Interviewer: The target is the regulatory protein RecX from Flavobacteriales: MKNENFTINEIEQKLKRYCSYQDRCHNEVEKKLKEFDLIEEAKNKILFNLINENYLNESRFSENFVRGKFKIKNWGKIKIVQELKSRNISDINIKRGLMEIDEVEYKNKLENIFIKKLSSLENQSVINKKKKIFSYLSYRGWETNLIYEKINKIQ

The starting nanobody, numbered sequentially along the chain, is: QVQLVESGGGLVQPGGSLRLSCAASGFSVSDMWMYWVRQAPGKGPEWLSHMSPGSGSTKYTDSVKGRFTISRDNAKNTLYLQMNSLKPDDTAVYYCVALDTGYHPGFYWGQGTQVTVSS

In silico complex, binder last:
């Protein structure tokens, strides 16, 4: 990225486009603003305008993140929470995001993922099926007690 | 209702130290981005330091880096600014500022506390 002579208004418009392409969190916007070598007053003025014009909303970011990771990537809550925390999302906004997951849907998704993964391991021993499914679901952030409820029924 | 109340300002000689406190109510200091901002007479605001929600990652402007330390005590719901090696140029009103990024987004300012560094 070049260190060009952009006006504050030009940089703000770049940040508005950045936020419009995809929901962003404060951390992402701050990192993007570092590319422009601004004094802190100018950065905070741009940040204020992004928030006031609803280009940046961390509660909305958290809700969209949870929905996307749960519905598309099949992540369990443990991985979702870990990833939101790594982005400096507050605990209250993480809670709001998690409200996007219905508990019945949560258990149904785990069951469906379990059945699909189990079917792909058809030629494996029972011990290997349990081991591979546990590793697979645990990596995606599903709770250990829920995983055991599923794998203990194999055979 | 978000409220921020600064304290700990006063008159101090060059080279001295002060610890500013910002008592928060209506929210947890760990749930918002927290800032220290100062304003000298006739000058614009200078954003000195901030602390992220959750992890508490910190950042400092160059003029105070190494001399000032931002911290928080979640049990007391209080933000602090430890100021060491104070210089006459540090004379200003110091404000605690919180950024709510949730349902009521915006910056919330305390009333400020005066710091005067003078022989």
């Amino acid at each position: 990225m070049k260190n060009e002579n952009f006006t504050i208004n030009e940089i703000e418009q770049k940040l508005k486009r950045y936020c419009s392409y995809q929901d962003r969190c404060h951390n992402e916007v701050e990192k993007k603003l570092k590319e422009f070598d601004l004094i802190e007053e100018a950065k905070n003025k741009i940040l204020f305008n992004l928030i006031n014009e609803n280009y940046l909303n961390e509660s909305r970011f958290s809700e969209n993140f949870v929905r996307g990771k749960f519905k598309i990537k099949n992540w369990g809550k443990i991985k979702i929470v870990q990833e939101l925390k790594s982005r400096n999302i507050s605990d209250i906004n993480i809670k709001r995001g998690l409200m996007e997951i219905d508990e019945v849907e949560y258990k149904n998704k785990l069951e469906n993922i379990f059945i699909k993964k189990l079917s792909s391991l058809e030629n494996q021993s029972v011990i290997n099926k349990k081991k591979k499914i546990f590793s697979y679901l645990s990596y995606r952030g599903w709770e250990t007690n829920l995983i055991y409820e599923k794998i203990n029924k194999i055979q | 209702q978000v409220q921020l109340v600064e304290s700990g300002g006063g008159l101090v000689q060059p080279g001295g130290s002060l610890r500013l406190s910002c008592a928060a109510s209506g929210f947890s200091v760990s749930d918002m981005w927290m800032y220290w901002v100062r304003q000298a007479p006739g000058k614009g605001p200078e954003w000195l330091s901030h602390m992220s929600p959750g992890s508490g990652s910190t950042k400092y402007t160059d003029s105070v880096k190494g001399r000032f330390t931002i911290s928080r005590d979640n049990a007391k719901n209080t933000l602090y600014l430890q100021m060491n090696s104070l210089k006459p140029d540090d004379t200003a009103v110091y404000y605690c500022v919180a950024l709510d990024t949730g349902y009521h987004p915006g910056f919330y300012w305390g009333q400020g506390t005066q710091v005067t560094v003078s022989s």

Designer: All structures and binding effects here are computed predictions, not laboratory measurements.

Interviewer: Do the binder swaps Asp31Asn and Trp33Tyr, in CDR1, reduce its hold on the target?

Designer: The starting design has no reliable pose, so the old contacts are unknown. Yes, the predicted hold is reduced. The candidate has no reliable pose either, so contacts cannot explain why.

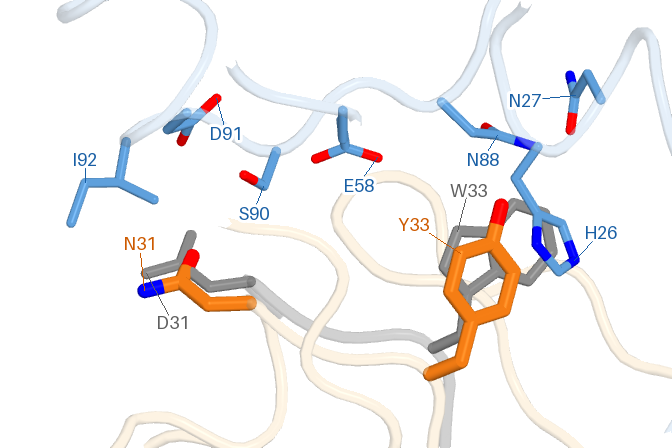
Asp31Asn and Trp33Tyr with target His26, Asn88 and Ile92, showing old side chains in gray, new ones in orange and target residues in blue. In every panel, a dashed line is a polar contact in that particular model; a bond that most other predictions lack is treated as absent in the text.

Interviewer: Say what Lys59Arg in CDR2 and Leu99His in CDR3 do to the interaction.

Designer: Neither old residue has known partners. The modelled interaction loosens, and the placement remains too uncertain to suggest a cause.

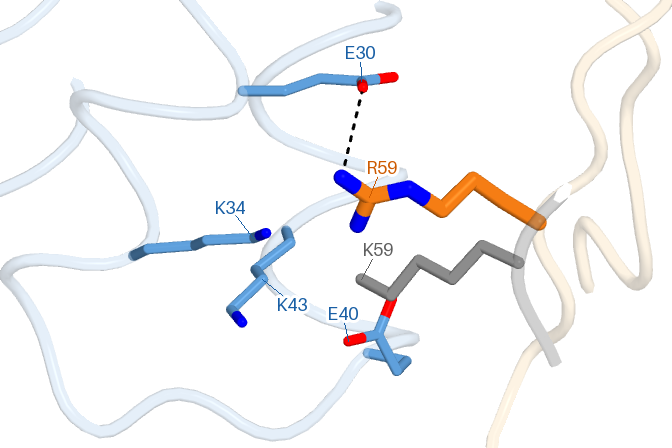
Lys59Arg with target Glu30, Lys34 and Glu40.

Interviewer: Classify Ser52Met in CDR2 with Tyr103His in CDR3: affinity-enhancing, affinity-reducing or neutral?

Designer: The old contacts are again unknown. The pair is predicted to be affinity-reducing, with no dependable pose to interpret. The starting design remains the current lead.

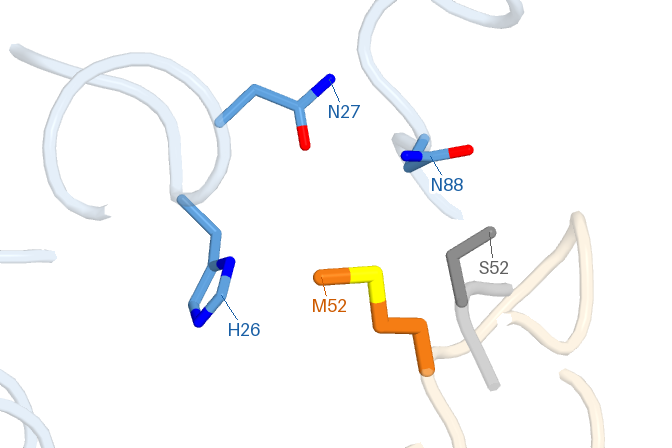
Ser52Met with target His26, Asn27 and Asn88.

Interviewer: Do Ser55Ile in CDR2 and Phe107Ser in CDR3, whose old partners are also unknown, reduce the hold?

Designer: No, the predicted hold becomes firmer, and a credible pose emerges. Binder Ile55 grazes target Asn88, while binder Ser107 rests against target Phe48 and hydrogen-bonds to target Asn52 through both backbone and side chain. A small hydroxyl plausibly suits that amide, though either swap could contribute. Both carry forward.

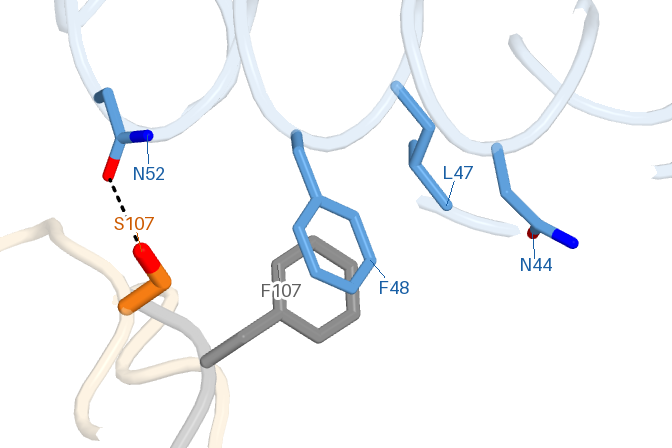
Phe107Ser with target Phe48 and Asn52.

Interviewer: What do Ser57Thr in CDR2 and Thr101Asp in CDR3 do to the interaction?

Designer: Binder Ser57 grazes target Asn88. Binder Thr101 lies against target Ile51 and Glu58, bonding to the latter through backbone and side chain. The modelled interaction tightens greatly, making this the current lead.

Binder Thr57 has no steady partner, but Asp101 makes backbone hydrogen bonds with target Asn57, Glu58 and Ser59. Binder Trp33 moves from target Asn88 onto Leu47 and Ile51, and binder Tyr35 trades target His26 for the backbone of Asn44. The added backbone pairing and hydrophobic packing may outweigh placing a negative charge beside target Glu58.

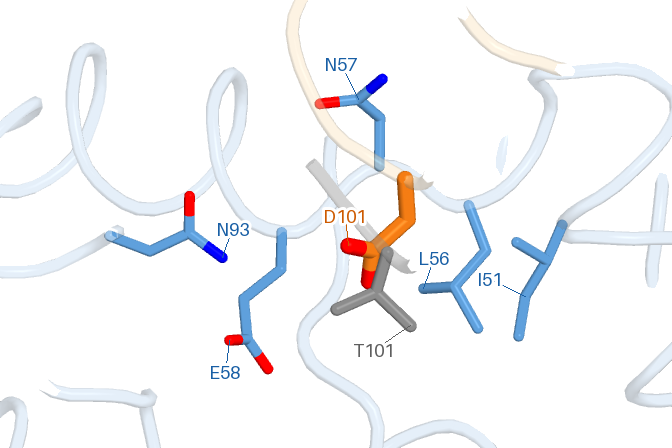
Thr101Asp with target Ile51, Asn57 and Glu58.

Interviewer: How would you classify Asp101Glu with Ser107Gly?

Designer: Binder Asp101 pairs with target residues 57 to 59, and binder Ser107 bonds to target Asn52. The prediction is strongly affinity-reducing, and the pose becomes unreliable. A longer acid may fit poorly beside target Glu58, while glycine removes the hydroxyl and adds flexibility.

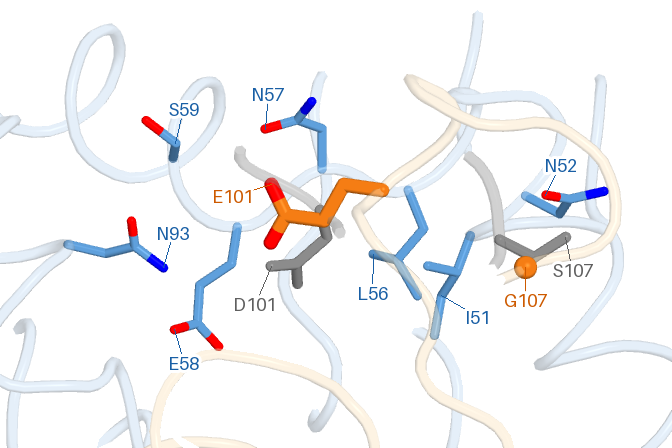
Asp101Glu and Ser107Gly with target Asn52, Asn57, Glu58 and Ser59.

Interviewer: Starting from those same contacts, do Asp101Thr and Ser107Leu reduce the hold?

Designer: Yes, the predicted hold is much reduced. Binder Thr101 still bonds to target Glu58, but not to Asn57 or Ser59. Binder Leu107 leans on target Phe48 without bonding to Asn52, and binder Trp33 slips back to target Asn88. The new hydrophobic contact apparently cannot make up for those losses.

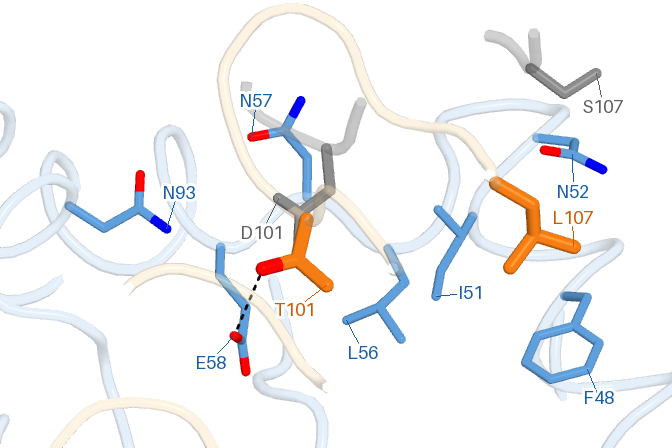
Asp101Thr and Ser107Leu with target Phe48, Asn52 and Glu58.

Interviewer: Say what Met32Phe in CDR1 and Asp101Ser do to the interaction.

Designer: Binder Met32 has no steady target contact, and Asp101 makes its backbone bonds close to the like-charged target Glu58. The modelled interaction tightens, and both swaps join the current lead.

Binder Ser101 keeps the backbone pairing with target Glu58 and Ser59, and its hydroxyl bonds to the backbone of target Leu56 and Glu58. Trading repulsion for hydrogen bonds probably helps, even though binder Tyr103 loses a bond to target Glu63. Binder Phe32 makes no steady contact, but could act indirectly.

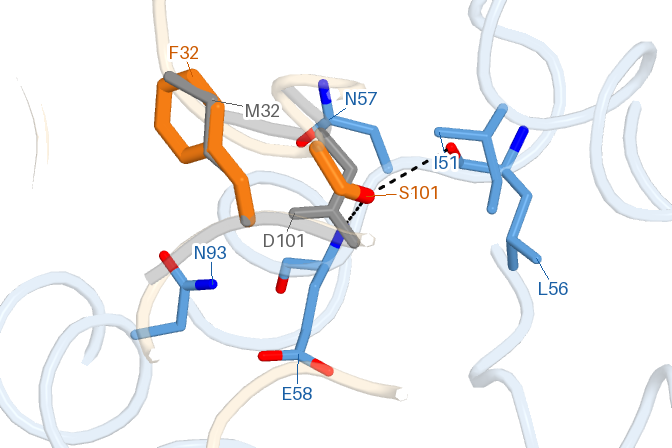
Met32Phe and Asp101Ser with target Leu56, Asn57 and Glu58.

Interviewer: Classify Asp31Gln with the CDR3 swap Gly102Leu.

Designer: Binder Asp31 touches target Ile92, and the backbone of binder Gly102 bonds to target Asn57. The pair is computed to be strongly affinity-reducing. Binder Gln31 keeps the old contact, but Leu102 engages target Arg96 instead, and binder Ser101 loses its bonds to target Leu56 and Glu58. The added bulk may pull the loop out of position.

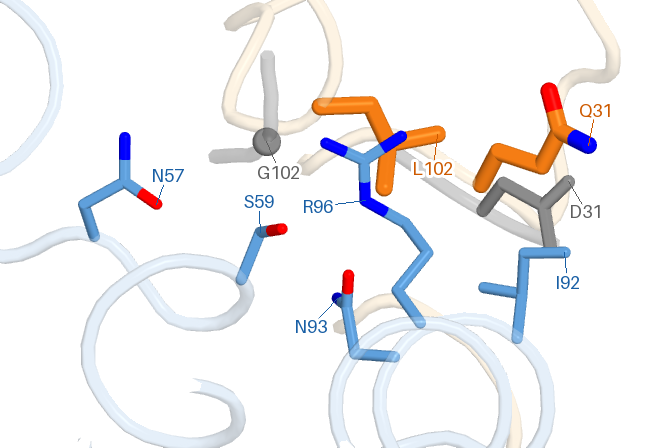
Asp31Gln and Gly102Leu with target Asn57, Ile92 and Arg96.

Interviewer: Do Lys59Phe and Ser107Asp reduce the hold?

Designer: Binder Lys59 forms a salt bridge with target Glu30, and binder Ser107 bonds to target Asn52. Yes, the predicted hold falls sharply. Binder Phe59 settles against target Glu40 and Asn44, while binder Asp107 bonds to target Asn52 only through its backbone. Binder His50 also leaves target Leu47. Losing the salt bridge and the hydroxyl bond could both matter.

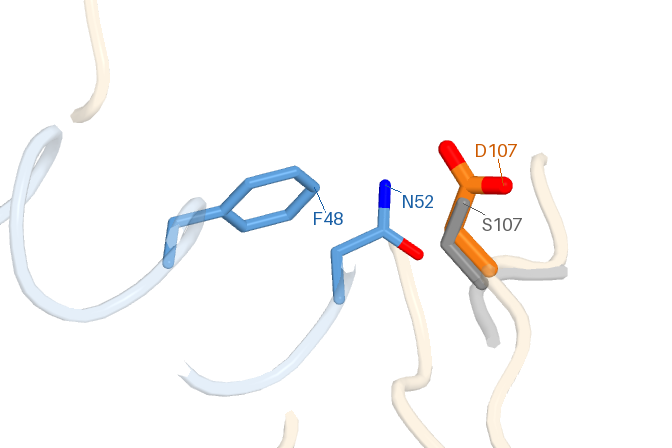
Ser107Asp with target Phe48 and Asn52.

Interviewer: What do Gly102Ser and Pro105Ala, both in CDR3, do to the interaction?

Designer: Binder Gly102 bonds to target Asn57, and binder Pro105 rests on target Asn54. The modelled interaction loosens. Both contacts survive, and binder Ser102 adds a bond to target Arg96. However, the hydroxyl of binder Ser101 leaves the target backbone for Asn93, and binder Trp109 comes off target Phe48. The new bonds seem worth less than the contacts lost.

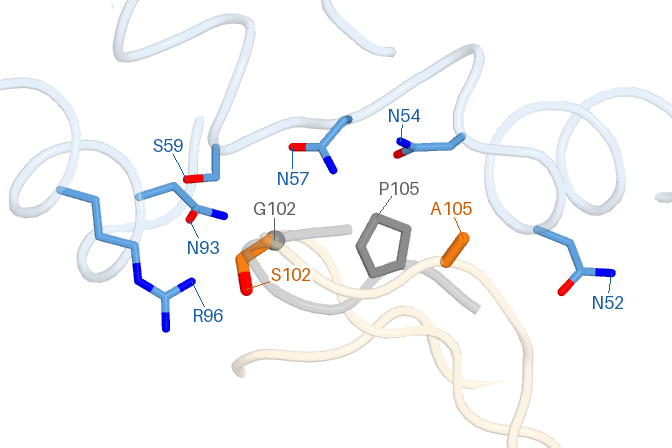
Gly102Ser and Pro105Ala with target Asn54, Asn57, Asn93 and Arg96.

Interviewer: Classify Ser101Thr with Gly102Ser.

Designer: Binder Ser101 and Gly102 together bond to the target loop from Leu56 to Ser59. The prediction is strongly affinity-reducing. Binder Thr101 keeps the backbone pairing but presses on target Ile51 and Glu58 without serine's hydroxyl bonds, and binder Ser102 only brushes its neighbours. Binder Trp33 leaves target Leu47 and Ile51. Crowding at the loop may shift the whole binder.

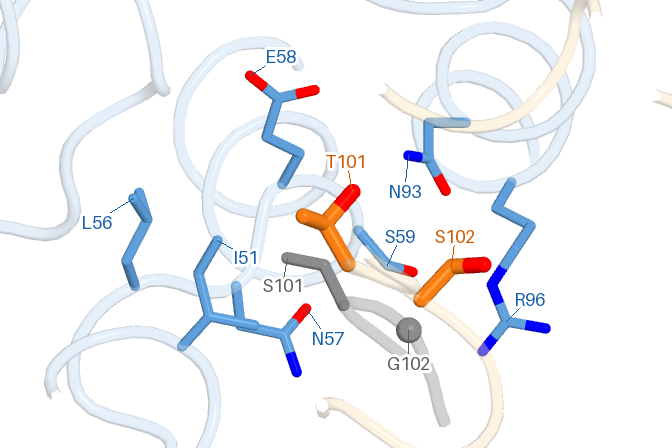
Ser101Thr and Gly102Ser with target Ile51, Leu56, Asn57, Glu58 and Ser59.

Interviewer: Do Tyr35Met in CDR1 and Ser107Arg reduce the hold?

Designer: Binder Tyr35 lies against target Phe48 and bonds to the backbone of Asn44 and Phe48, while binder Ser107 bonds to target Asn52. Yes, the expected hold is far weaker. Binder Met35 keeps the packing but has no hydroxyl, and Arg107 merely skims the target helix. Losing polar anchors at both positions is the likely cause.

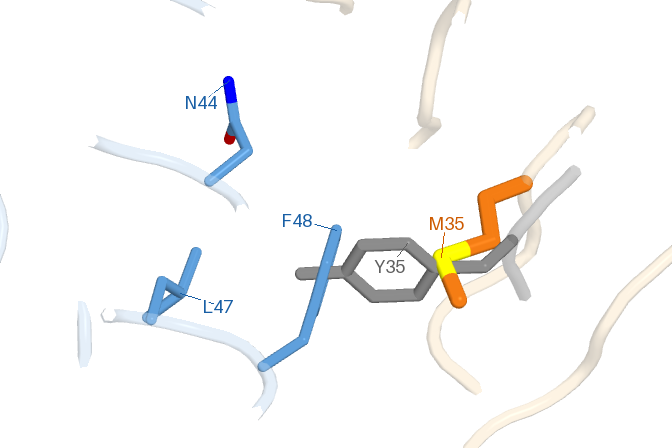
Tyr35Met with target Asn44, Leu47 and Phe48.

Interviewer: Say what the CDR3 swaps Val97Tyr and Pro105Leu do to the interaction.

Designer: Binder Val97 touches target Phe48, and binder Pro105 touches target Asn54. The modelled interaction loosens greatly, leaving no trustworthy pose. Tyrosine may be too large, or the loop may need proline's rigidity, but there are no contacts to confirm either.

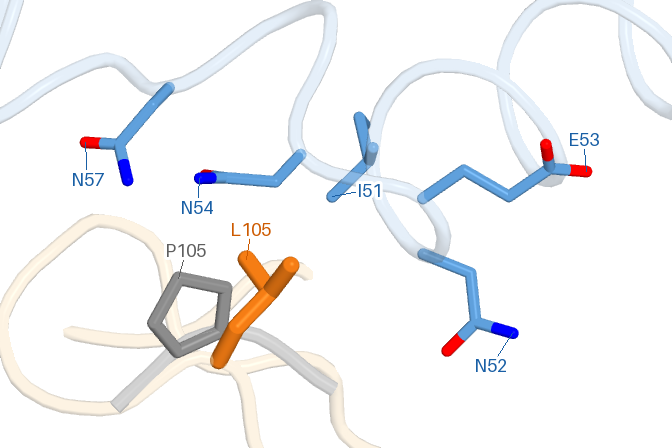
Pro105Leu with target Asn52, Glu53 and Asn54.

Interviewer: How would you classify Asp31Lys with Gly102Asn?

Designer: Binder Asp31 sits against target Ile92, and binder Gly102 bonds to target Asn57. The pair is predicted to be strongly affinity-reducing. Both contacts persist, and binder Asn102 adds bonds to target Ser59 and Asn93. Yet binder Ser101 loses its hydroxyl bonds and its pairing with target Ser59. A side chain at binder position 102 again seems to disturb its neighbour, though the charge reversal at 31 may also contribute.

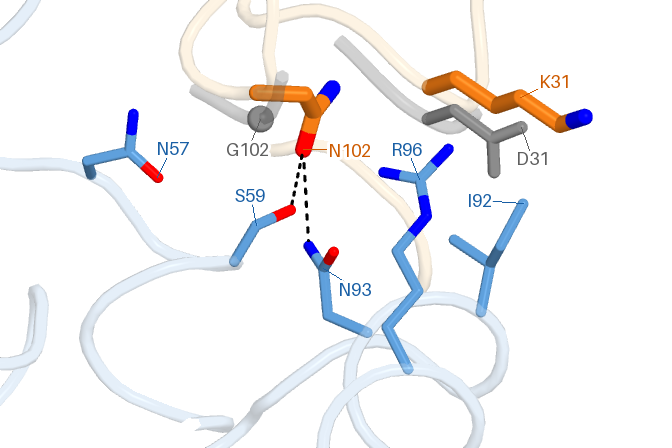
Asp31Lys and Gly102Asn with target Asn57, Ser59, Ile92 and Asn93.

Interviewer: Do Ser101Thr and Tyr103Asn reduce the hold?

Designer: Binder Ser101 bonds to the target loop's backbone, and binder Tyr103 lies against target Arg96. Yes, the predicted hold drops steeply. Binder Thr101 bonds to target Glu58 and Ser59 and presses on Ile51, while binder Asn103 gives up target Arg96 for a bond to Ser59. Binder Trp33 again moves to target Asn88. Threonine's methyl may compete with it for target Ile51, and losing the aromatic ring may add to the cost.

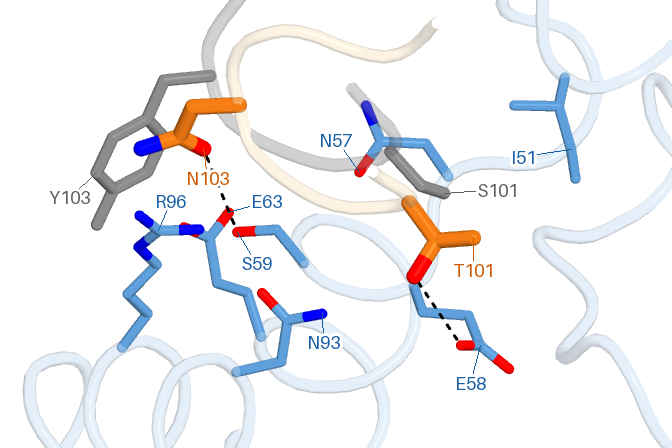
Ser101Thr and Tyr103Asn with target Ile51, Glu58, Ser59 and Arg96.

Interviewer: Which candidate is best overall?

Designer: The one carrying Met32Phe, Ser55Ile, Ser57Thr, Thr101Ser and Phe107Ser. It has a confidently modelled interface and is predicted to bind far better than the start: QVQLVESGGGLVQPGGSLRLSCAASGFSVSDFWMYWVRQAPGKGPEWLSHMSPGIGTTKYTDSVKGRFTISRDNAKNTLYLQMNSLKPDDTAVYYCVALDSGYHPGSYWGQGTQVTVSS

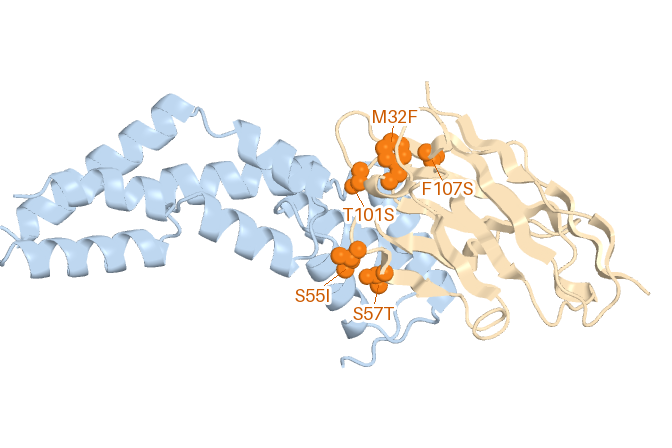
The final complex, with the target pale blue, the binder pale orange and side chains that differ from the start as orange spheres.

Interviewer: What does this target want from a binder?

Designer: The swaps all come in pairs, so preferences at single positions are inferences. The predictions favor small CDR3 residues at the polar contacts: serine at binder 101 for the target backbone from Leu56 to Ser59, glycine at 102 to let it sit close, and serine at 107 for target Asn52.

They also favor hydrophobic cover for target Leu47, Phe48 and Ile51, supplied by binder Trp33, Tyr35, His50, Val97 and Leu99 and framework Trp47 and Trp109. The favored design keeps the hydroxyl of binder Tyr35, a positive charge at binder 59 facing target Glu30, and binder Tyr103 against target Arg96.

They disfavor threonine or glutamate at binder 101, added side chains at 102, and glycine, bulk or charge at 107. A new hydrogen bond is not expected to pay if it dislodges binder Ser101 from the target backbone.